Side-chain swaps in an antibody Fv against the NrtR winged helix domain

The binder, an antibody Fv, covers two features of the NrtR DNA-binding winged helix domain from Iodobacter: a helical face of mixed nonpolar and charged residues, and a pair of strands joined by a glycine-rich turn. All structures and binding effects described here come from computation rather than measurement.

Target sequence: MMPIFCLPERFTIAQLKSVTEAIIEKPVQRKSLMHRIEVSSIFNISDEKISSGGRLAQLYSLKPGADLMNFERNLSS

Starting binder: VH: QVQLQESGGDLVKPGGSLRLSCAASGFTFSSYYMNWVRQAPGKGLEWLSSISEDGSYINYADSVKGRFTISRDNAKNSLYLQMNSLRAEDTAVYYCARPRGPEPGDDEFEYWGQGTLVTVSS VL: QSALTQPPSASGSPGQSVTISCTGTSSDILVYFTVSWYQQHPGKAPKLMIYENSERPSGVPDRFSGSKSGNTASLTVSGLQAEDEADYFCSSSPDNTGYVFGGGTKLTVL

In silico complex, binder last:
Amino acid sequence: MMPIFCLPERFTIAQLKSVTEAIIEKPVQRKSLMHRIEVSSIFNISDEKISSGGRLAQLYSLKPGADLMNFERNLSS
Amino acid sequence: QVQLQESGGDLVKPGGSLRLSCAASGFTFSSYYMNWVRQAPGKGLEWLSSISEDGSYINYADSVKGRFTISRDNAKNSLYLQMNSLRAEDTAVYYCARPRGPEPGDDEFEYWGQGTLVTVSS
Amino acid sequence: QSALTQPPSASGSPGQSVTISCTGTSSDILVYFTVSWYQQHPGKAPKLMIYENSERPSGVPDRFSGSKSGNTASLTVSGLQAEDEADYFCSSSPDNTGYVFGGGTKLTVL
């Protein structure tokens, strides 16, 4: 269960942030990540939401063949 | 300028009921999820419940599900906690709390009231 | 039983650095979910010090820093001052469990 770079099939922004920070070993601001997701072509936005804390949170997934490592490499300044 | 003020804490007997209120000011109350968190004397913090902006989504901790009911009145900028079937372990200071912001992911509790003490004792 | 474990106490002398740990009782809870930290002085409401693992709210001095590695998060208080004496709680928002808090660490400034 502990490949440090393993995302669930569907994930929240918080999960993506945590996994991305573990991979690139740098902090990532959530707002920057959300902007990058909005302009990126590698994510699907699910119709489903999940409880995260006490709040509903949007779920995302990677498109087939998505290059997550390239996306995460491009998050650094 | 954001202010939250709890009220309604009292001494009640086991099995009793109590309704807490939280008056909010200094922000657009109807744009925010609101939360109840408690702290037993000398103990840690325990999240109890959250309610969405319009009340359409509500979540409870297992420890209070079925006994406590969260509600809100956006016209009165007020949050409520109806507590039924109270037990000695419900003795705590009860806080209302607001997240950092109105958006998903702004979930951390940046603003808290002063708390109101509920004591459940024979 | 808390889903997050903290040492019950920590201490340091003025000017030193102190690190408080927070570990998920499940091996992957903090791998996937962000951590926040709250400071609480006696008789007062908690104050948010760190959110999203390492971010500081406006007004929190940069001598408070947060980090996370694997299933363990850390709060470091550098340049320790008398007013830093307080209880510190970590928190996270795992899916389908609501918000969880660690048991708290009492920081004493010697």
């Amino acid at each position: 269960m502990m490949p440090i770079f393993c995302l669930p099939e569907r994930f929240t922004i918080a999960q993506l942030k945590s996994v991305t920070e573990a991979i690139i070993e740098k902090p990532v601001q959530r707002k920057s990540l959300m902007h990058r997701i909005e302009v990126s072509s590698i994510f699907n936005i699910s119709d489903e939401k999940i409880s995260s804390g006490g709040r509903l949170a949007q779920l995302y997934s990677l498109k087939p063949g998505a290059d997550l490592m390239n996306f995460e490499r491009n998050l650094s300044s | 300028q954001v202010q939250l003020q709890e009220s309604g804490g009292d001494l009640v007997k086991p099995g009793g009921s109590l309704r807490l209120s939280c008056a909010a000011s200094g922000f657009t109350f109807s744009s925010y999820y609101m939360n109840w968190v408690r702290q037993a004397p000398g103990k840690g913090l325990e999240w109890l419940s959250s309610i969405s902006e319009d009340g359409s989504y509500i979540n409870y901790a297992d420890s209070v599900k079925g006994r406590f009911t969260i509600s809100r009145d956006n016209a009165k900028n007020s949050l409520y906690l109806q507590m039924n079937s109270l037990r000695a372990e419900d003795t705590a200071v009860y806080y209302c709390a607001r997240p950092r912001g109105p958006e998903p992911g702004d979930d951390e509790f940046e603003y808290w009231g002063q708390g109101t003490l509920v004591t459940v004792s024979s | 039983q808390s889903a997050l474990t903290q040492p019950p106490s920590a201490s340091g002398s003025p000017g030193q650095s102190v690190t408080i740990s927070c570990t998920g009782t499940s091996s992957d809870i903090l791998v996937y979910f962000t951590v926040s930290w709250y400071q609480q002085h006696p008789g007062k409401a908690p104050k948010l010090m760190i959110y999203e693992n390492s971010e500081r709210p406006s007004g929190v001095p940069d001598r408070f820093s947060g980090s996370k590695s694997g299933n363990t998060a850390s709060l470091t208080v550098s340049g320790l001052q008398a007013e830093d004496e307080a209880d510190y709680f970590c928190s996270s928002s795992p899916d389908n469990t609501g918000y969880v808090f660690g048991g708290g660490t009492k920081l004493t400034v010697l």

Binder residues are marked HC (heavy chain) or LC (light chain) and are numbered sequentially along each chain. The target's helical face includes Cys6, Gln15, Lys17, Ser18, Val19, Glu21 and Arg30, and its strand-and-turn segment runs from Ile50 to Leu56. Each mutant is made from, and compared with, the incumbent, meaning the best design so far.

(1) HC E103D + LC N96S shortens two side chains. HC Glu103 hydrogen-bonds through its backbone to target Arg55, while LC Asn96 rests on target Ile50 and pairs backbone to backbone with Ser51. The mutant is expected to reduce affinity and is set aside. It cannot be placed reliably on the target, and the effects of the two swaps cannot be separated.

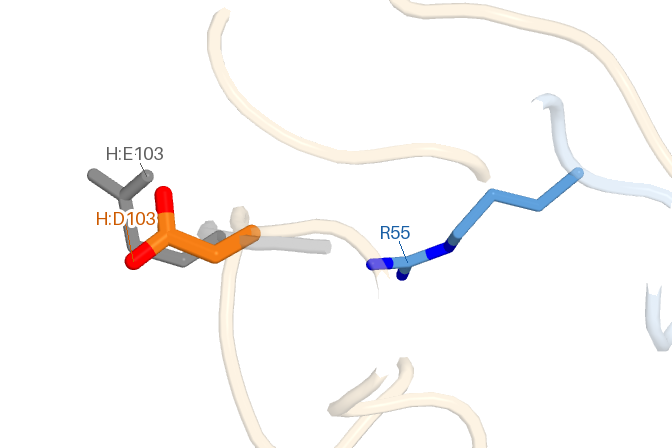
HC E103D beside target Arg55, with the old side chain in gray, the new one in orange and the target in blue. Only one of the repeated predictions is pictured each time, with dashes for its possible hydrogen bonds; only those that persist from model to model count as bonds in the text.

(2) HC G105D adds an acidic side chain in CDR-H3, where the glycine only grazes target Arg30 and Arg55. Reduced affinity is expected, so the incumbent stands. No dependable bound model emerges. Although an acid near two arginines looks complementary, the loop may need glycine's small size or backbone freedom.

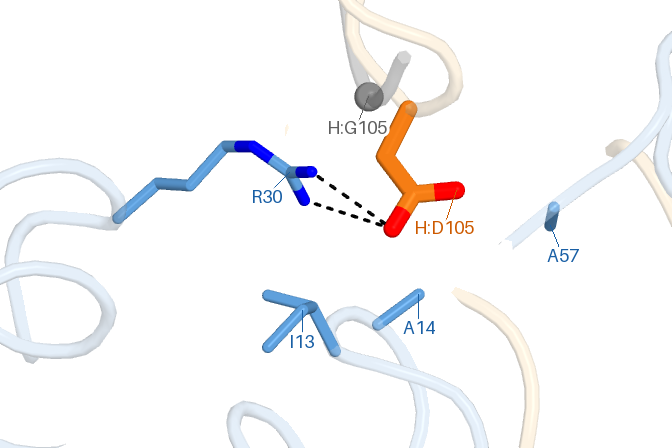
HC G105D with target Ile13, Ala14, Arg30 and Ala57.

(3) LC E52Q + LC N96T neutralizes a CDR-L2 acid and puts a branched residue in CDR-L3. LC Glu52 forms a salt bridge with target Arg30 and contacts Lys17, and LC Asn96 meets target Ile50 and Ser51. Together the swaps are expected to reduce affinity, and neither is kept. The new contacts are uncertain, but a lost charge pair or a poorer fit against the strand could be responsible.

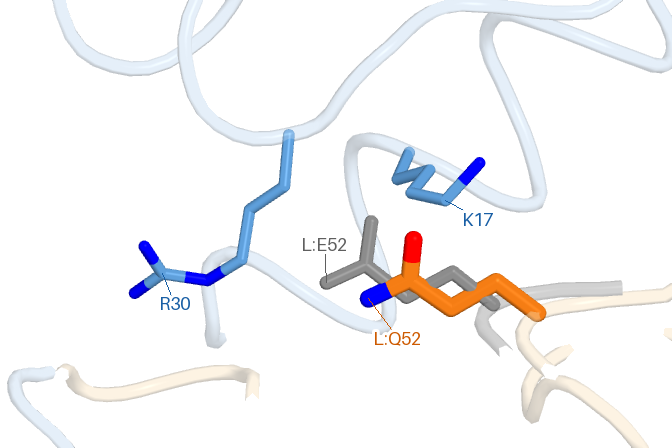
LC E52Q with target Lys17 and Arg30.

(4) HC Y57E + LC S54Q replaces a CDR-H2 ring lying on target Leu56 and a CDR-L2 serine in marginal contact with target Pro27. The expected result is reduced affinity, and the mutant is dropped. Its binding geometry is unresolved. Glutamate is plausibly a poor partner for leucine, though the LC swap may contribute.

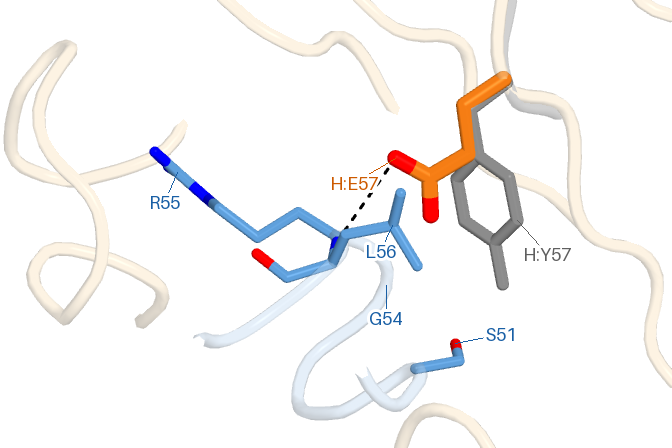
HC Y57E with target Ser51, Gly54, Arg55 and Leu56.

(5) HC Y57V + HC G105T trades the same ring on target Leu56 for a small nonpolar group, and the glycine near target Arg30 and Arg55 for threonine. This pair is also expected to reduce affinity and is discarded. No trustworthy complex is available to explain why. Valine may fall short of the leucine, or HC position 105 may resist a neutral side chain as it does an acidic one.

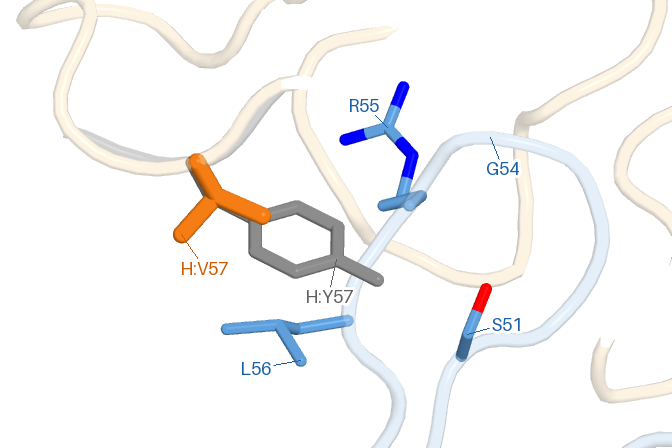
HC Y57V, overlaid on the incumbent's pose, with target Ser51, Gly54, Arg55 and Leu56.

(6) LC G98I puts a bulky side chain on a CDR-L3 glycine that lightly touches target Gly53 and Gly54. The incumbent stays, because the swap is expected to reduce affinity. The mutant's placement is uncertain, but isoleucine probably obstructs the close approach of this loop to the target's turn.

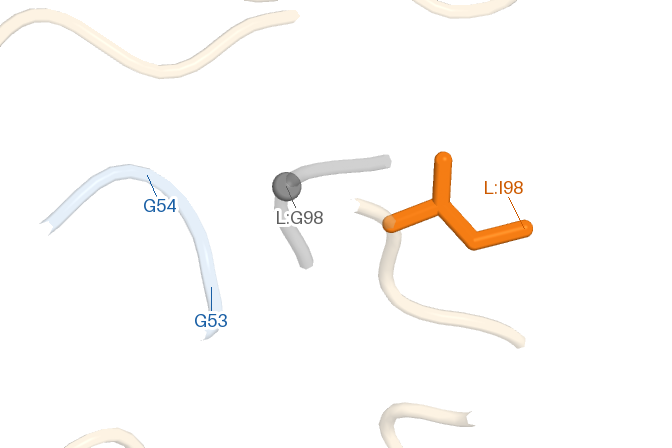
LC G98I with target Gly53 and Gly54.

(7) HC D106L + LC E55K removes two acids. HC Asp106 in CDR-H3 is salt-bridged to target Arg30, and LC Glu55 in CDR-L2 just reaches target Gln29. The combination is expected to reduce affinity and goes no further. The modelled complex is too uncertain to read, although a more positive binder may be ill suited to this basic patch.

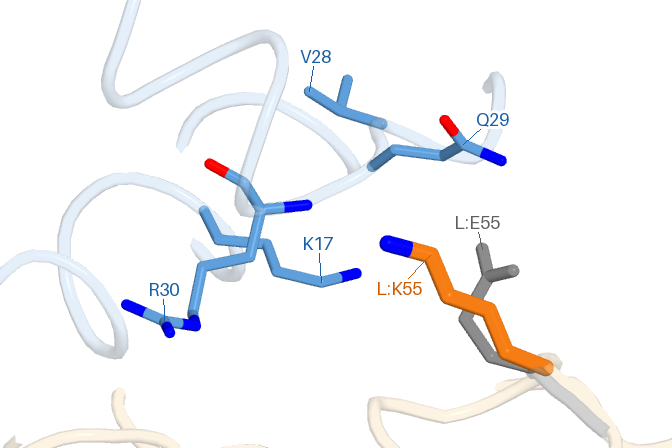
LC E55K, overlaid on the incumbent's pose, with target Lys17, Val28, Gln29 and Arg30.

(8) HC G105E + HC D106M shifts an acid one place along CDR-H3, replacing both the glycine near target Arg30 and Arg55 and the aspartate paired with Arg30. Affinity is expected to be reduced, leaving the incumbent unchanged. No clear bound arrangement is found. Every replacement of HC Gly105 fits a preference for glycine, though only mutant 2 tests the position alone.

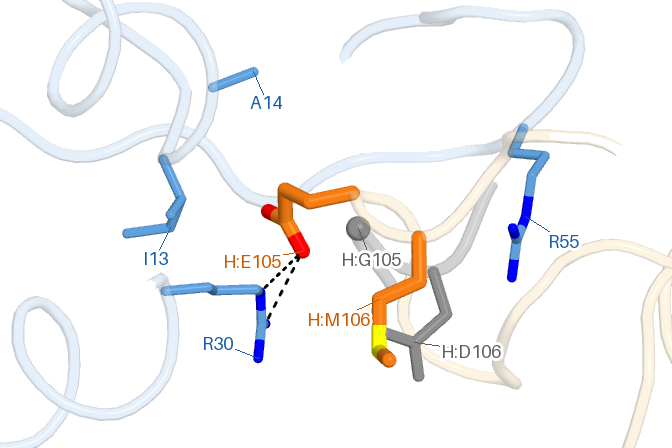
HC G105E + HC D106M with target Ile13, Ala14, Arg30 and Arg55.

(9) HC Y33D + LC S93F removes a ring from CDR-H1 and adds one to CDR-L3. HC Tyr33 lies against target Arg55 and hydrogen-bonds to the Leu56 backbone, while LC Ser93 skims target Ser52 and Gly53. The swaps are expected to reduce affinity and are not retained. With no reliable structure, lost tyrosine contacts and crowding at the turn both remain possible causes.

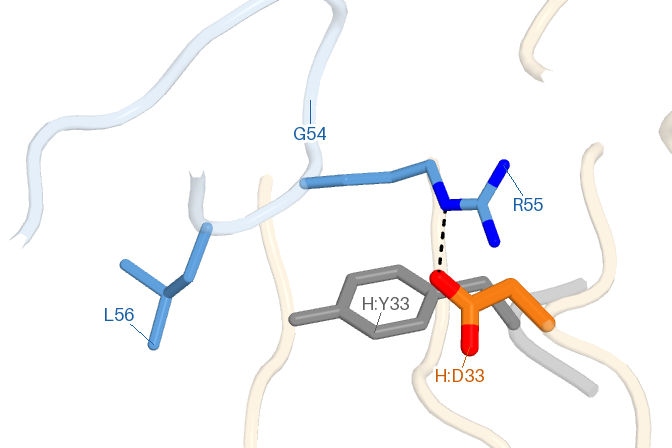
HC Y33D with target Gly54, Arg55 and Leu56.

(10) HC P99L replaces a proline at the base of CDR-H3 that has little contact with target Arg55. This swap is expected to enhance affinity, and the mutant becomes the incumbent. The leucine also hardly touches Arg55, so the contact changes lie elsewhere. HC Pro104 now packs against that arginine, and LC Ser93 and LC Pro94 gain backbone-to-backbone hydrogen bonds with target Gly53. Meanwhile, HC Asn59 loses its bond to target Ser51, and LC Glu52 loses its packing and backbone bond with target Lys17. Releasing the proline's constraint may let the loops settle more closely around the turn.

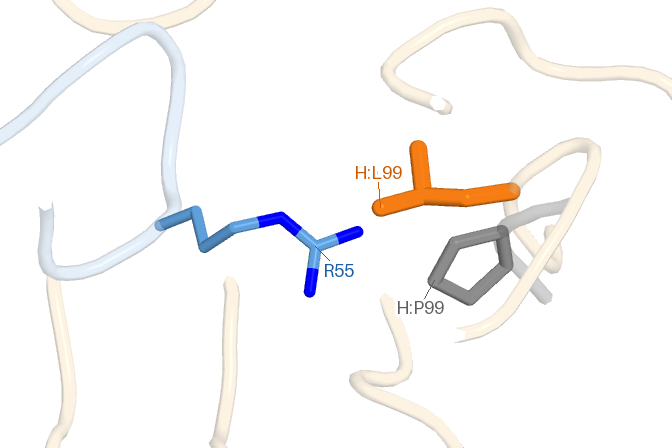
HC P99L with target Arg55.

(11) LC G98A + LC Y99F adds a methyl group and removes a hydroxyl in CDR-L3. In the new incumbent, LC Gly98 shares a backbone hydrogen bond with target Gly53, and LC Tyr99 covers target Gly53 and Gly54 while bonding to the Gly54 backbone. These small changes are expected to reduce affinity sharply and are rejected. The complex is no longer well defined. Phenylalanine cannot make the hydroxyl's hydrogen bond and alanine may crowd the turn, but their shares of the loss are unknown.

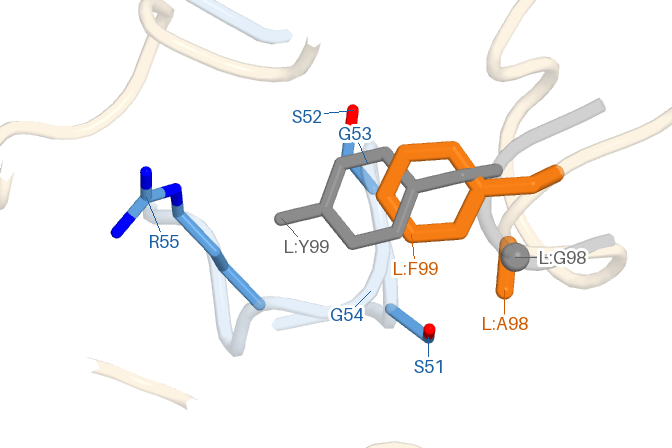
LC G98A + LC Y99F with target Ser51 through Arg55.

(12) LC E52S + LC G98K replaces the glutamate, now salt-bridged to target Lys17, and the glycine bonded to target Gly53. A large reduction in affinity is expected, and the incumbent holds. The new contacts cannot be assigned. The lost salt bridge may matter, and the result also agrees with mutants 6 and 11 in suggesting that LC position 98 tolerates side chains poorly.

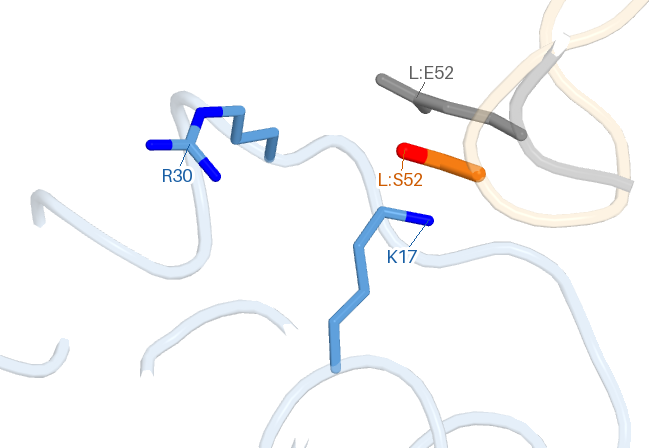
LC E52S with target Lys17 and Arg30.

(13) HC Y33E changes only the tyrosine that contacts target Arg55 and the Leu56 backbone. On its own, this swap is expected to reduce affinity greatly, and it is not adopted. The model gives no firm placement. Taken with mutant 9, the result suggests that an acid near the arginine cannot substitute for the tyrosine's flat ring and hydrogen bond.

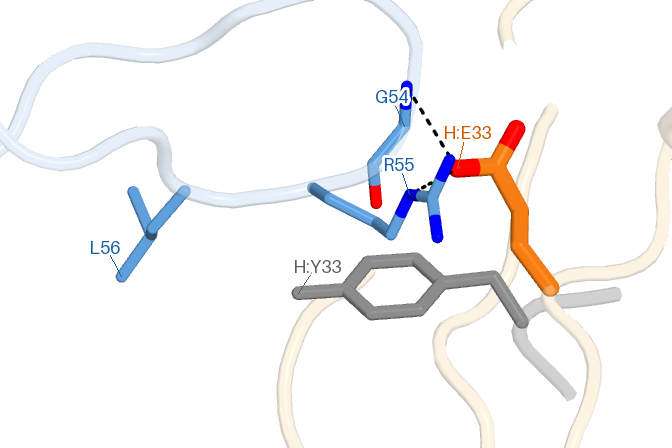
HC Y33E with target Gly54, Arg55 and Leu56.

(14) LC D95K reverses the charge of a CDR-L3 residue resting on target Ile50. The reversal is expected to reduce affinity, so aspartate stays. Lysine still packs against Ile50, and CDR-L2 regains contacts with target Lys17 and Glu21. However, HC Pro104 loses its packing on target Arg55, and hydrogen bonds disappear between LC Tyr32 and target Ser18 and between LC Tyr99 and target Gly54. The cost may therefore come from a shift across the wider interface.

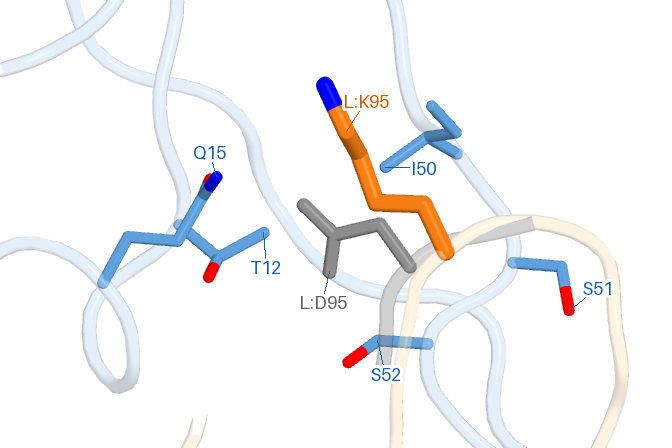
LC D95K with target Thr12, Gln15, Ile50, Ser51 and Ser52.

(15) LC Y32V + LC T34Y moves a ring along CDR-L1. LC Tyr32 lies on target Cys6, Pro8 and Val19, with hydrogen bonds to the Cys6 backbone and, through its own backbone, to Ser18. LC Thr34 scarcely reaches target Lys17 and Ser18. Enhanced affinity is expected, and both swaps join HC P99L in the incumbent. LC Val32 packs against target Cys6 and Gln15 and keeps the Ser18 bond. LC Tyr34 lies across target Lys17, Ser18 and Glu21, hydrogen-bonding to both charged residues and the serine backbone. Elsewhere, LC Val31 meets target Cys6 and HC Glu103 gains a salt bridge to target Arg30, although LC Glu52 nears the like-charged target Glu21 and HC Tyr57 loses packing on target Arg55. The new tyrosine's reach along the helix is a plausible source of the gain, but neither swap is tested alone.

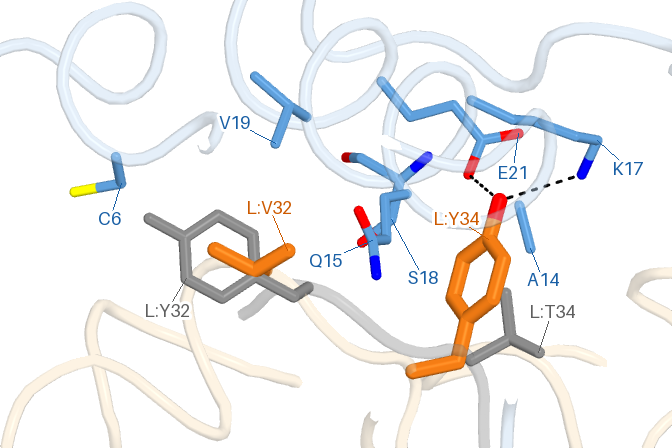
LC Y32V + LC T34Y with target Cys6, Gln15, Lys17, Ser18, Val19 and Glu21.

(16) LC V31L + LC F33S enlarges the CDR-L1 valine on target Cys6 and removes a ring that rests on target Gln15. The pair is expected to enhance affinity and is carried forward. LC Leu31 keeps the Cys6 contact, LC Ser33 only brushes target Ser18, and LC Tyr34 stops packing on target Glu21 while still hydrogen-bonding to it. These contacts do not explain the gain.

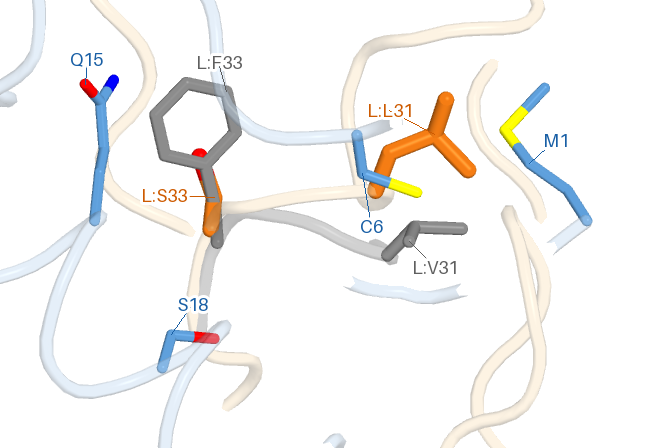
LC V31L + LC F33S with target Met1, Cys6, Gln15 and Ser18.

Mutant 16 is the best design overall, carrying HC P99L + LC V31L + LC Y32V + LC F33S + LC T34Y. Together these swaps are expected to enhance affinity greatly over the start, and the interface is predicted with confidence.

Final binder: VH: QVQLQESGGDLVKPGGSLRLSCAASGFTFSSYYMNWVRQAPGKGLEWLSSISEDGSYINYADSVKGRFTISRDNAKNSLYLQMNSLRAEDTAVYYCARLRGPEPGDDEFEYWGQGTLVTVSS VL: QSALTQPPSASGSPGQSVTISCTGTSSDILLVSYVSWYQQHPGKAPKLMIYENSERPSGVPDRFSGSKSGNTASLTVSGLQAEDEADYFCSSSPDNTGYVFGGGTKLTVL

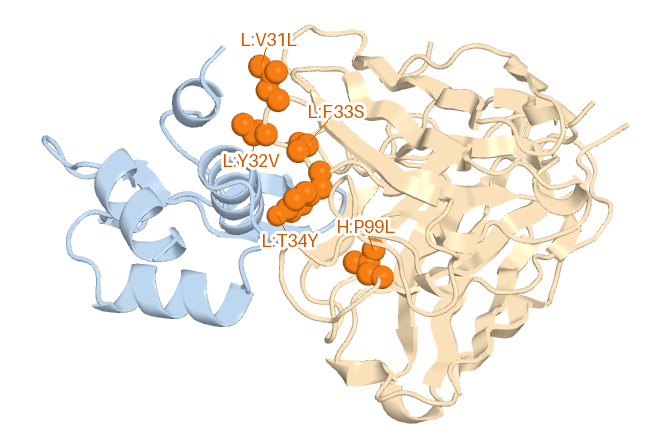
The whole final complex, with the target in pale blue, the binder in pale orange and the side chains that differ from the start as orange spheres.

At the target's Gly53–Gly54 turn, the predictions favor close backbone pairing with CDR-L3, with glycine at LC 98 and tyrosine at LC 99. LC Asp95 and LC Asn96 cover the neighboring target Ile50, and the asparagine also bonds to Ser51. At target Arg55 and Leu56, they favor tyrosine at HC 33 and, less certainly, at HC 57. The arginine is further held by the CDR-H3 backbone and the acid of HC Asp107, with leucine preferred to proline at HC 99.

On the helical face, the predictions favor aliphatic residues at LC 31 and 32 against target Cys6, together with serine at LC 33 and a tyrosine at LC 34 that reaches target Lys17, Ser18 and Glu21. These preferences rest on paired swaps, as does the case for keeping the acids at LC 52 and HC 106. The changes most clearly disfavored in the predictions are an acid at HC 33, lysine at LC 95, and added side chains at HC Gly105 or LC Gly98, two positions whose sparse starting contacts make them look freer to change than they appear to be.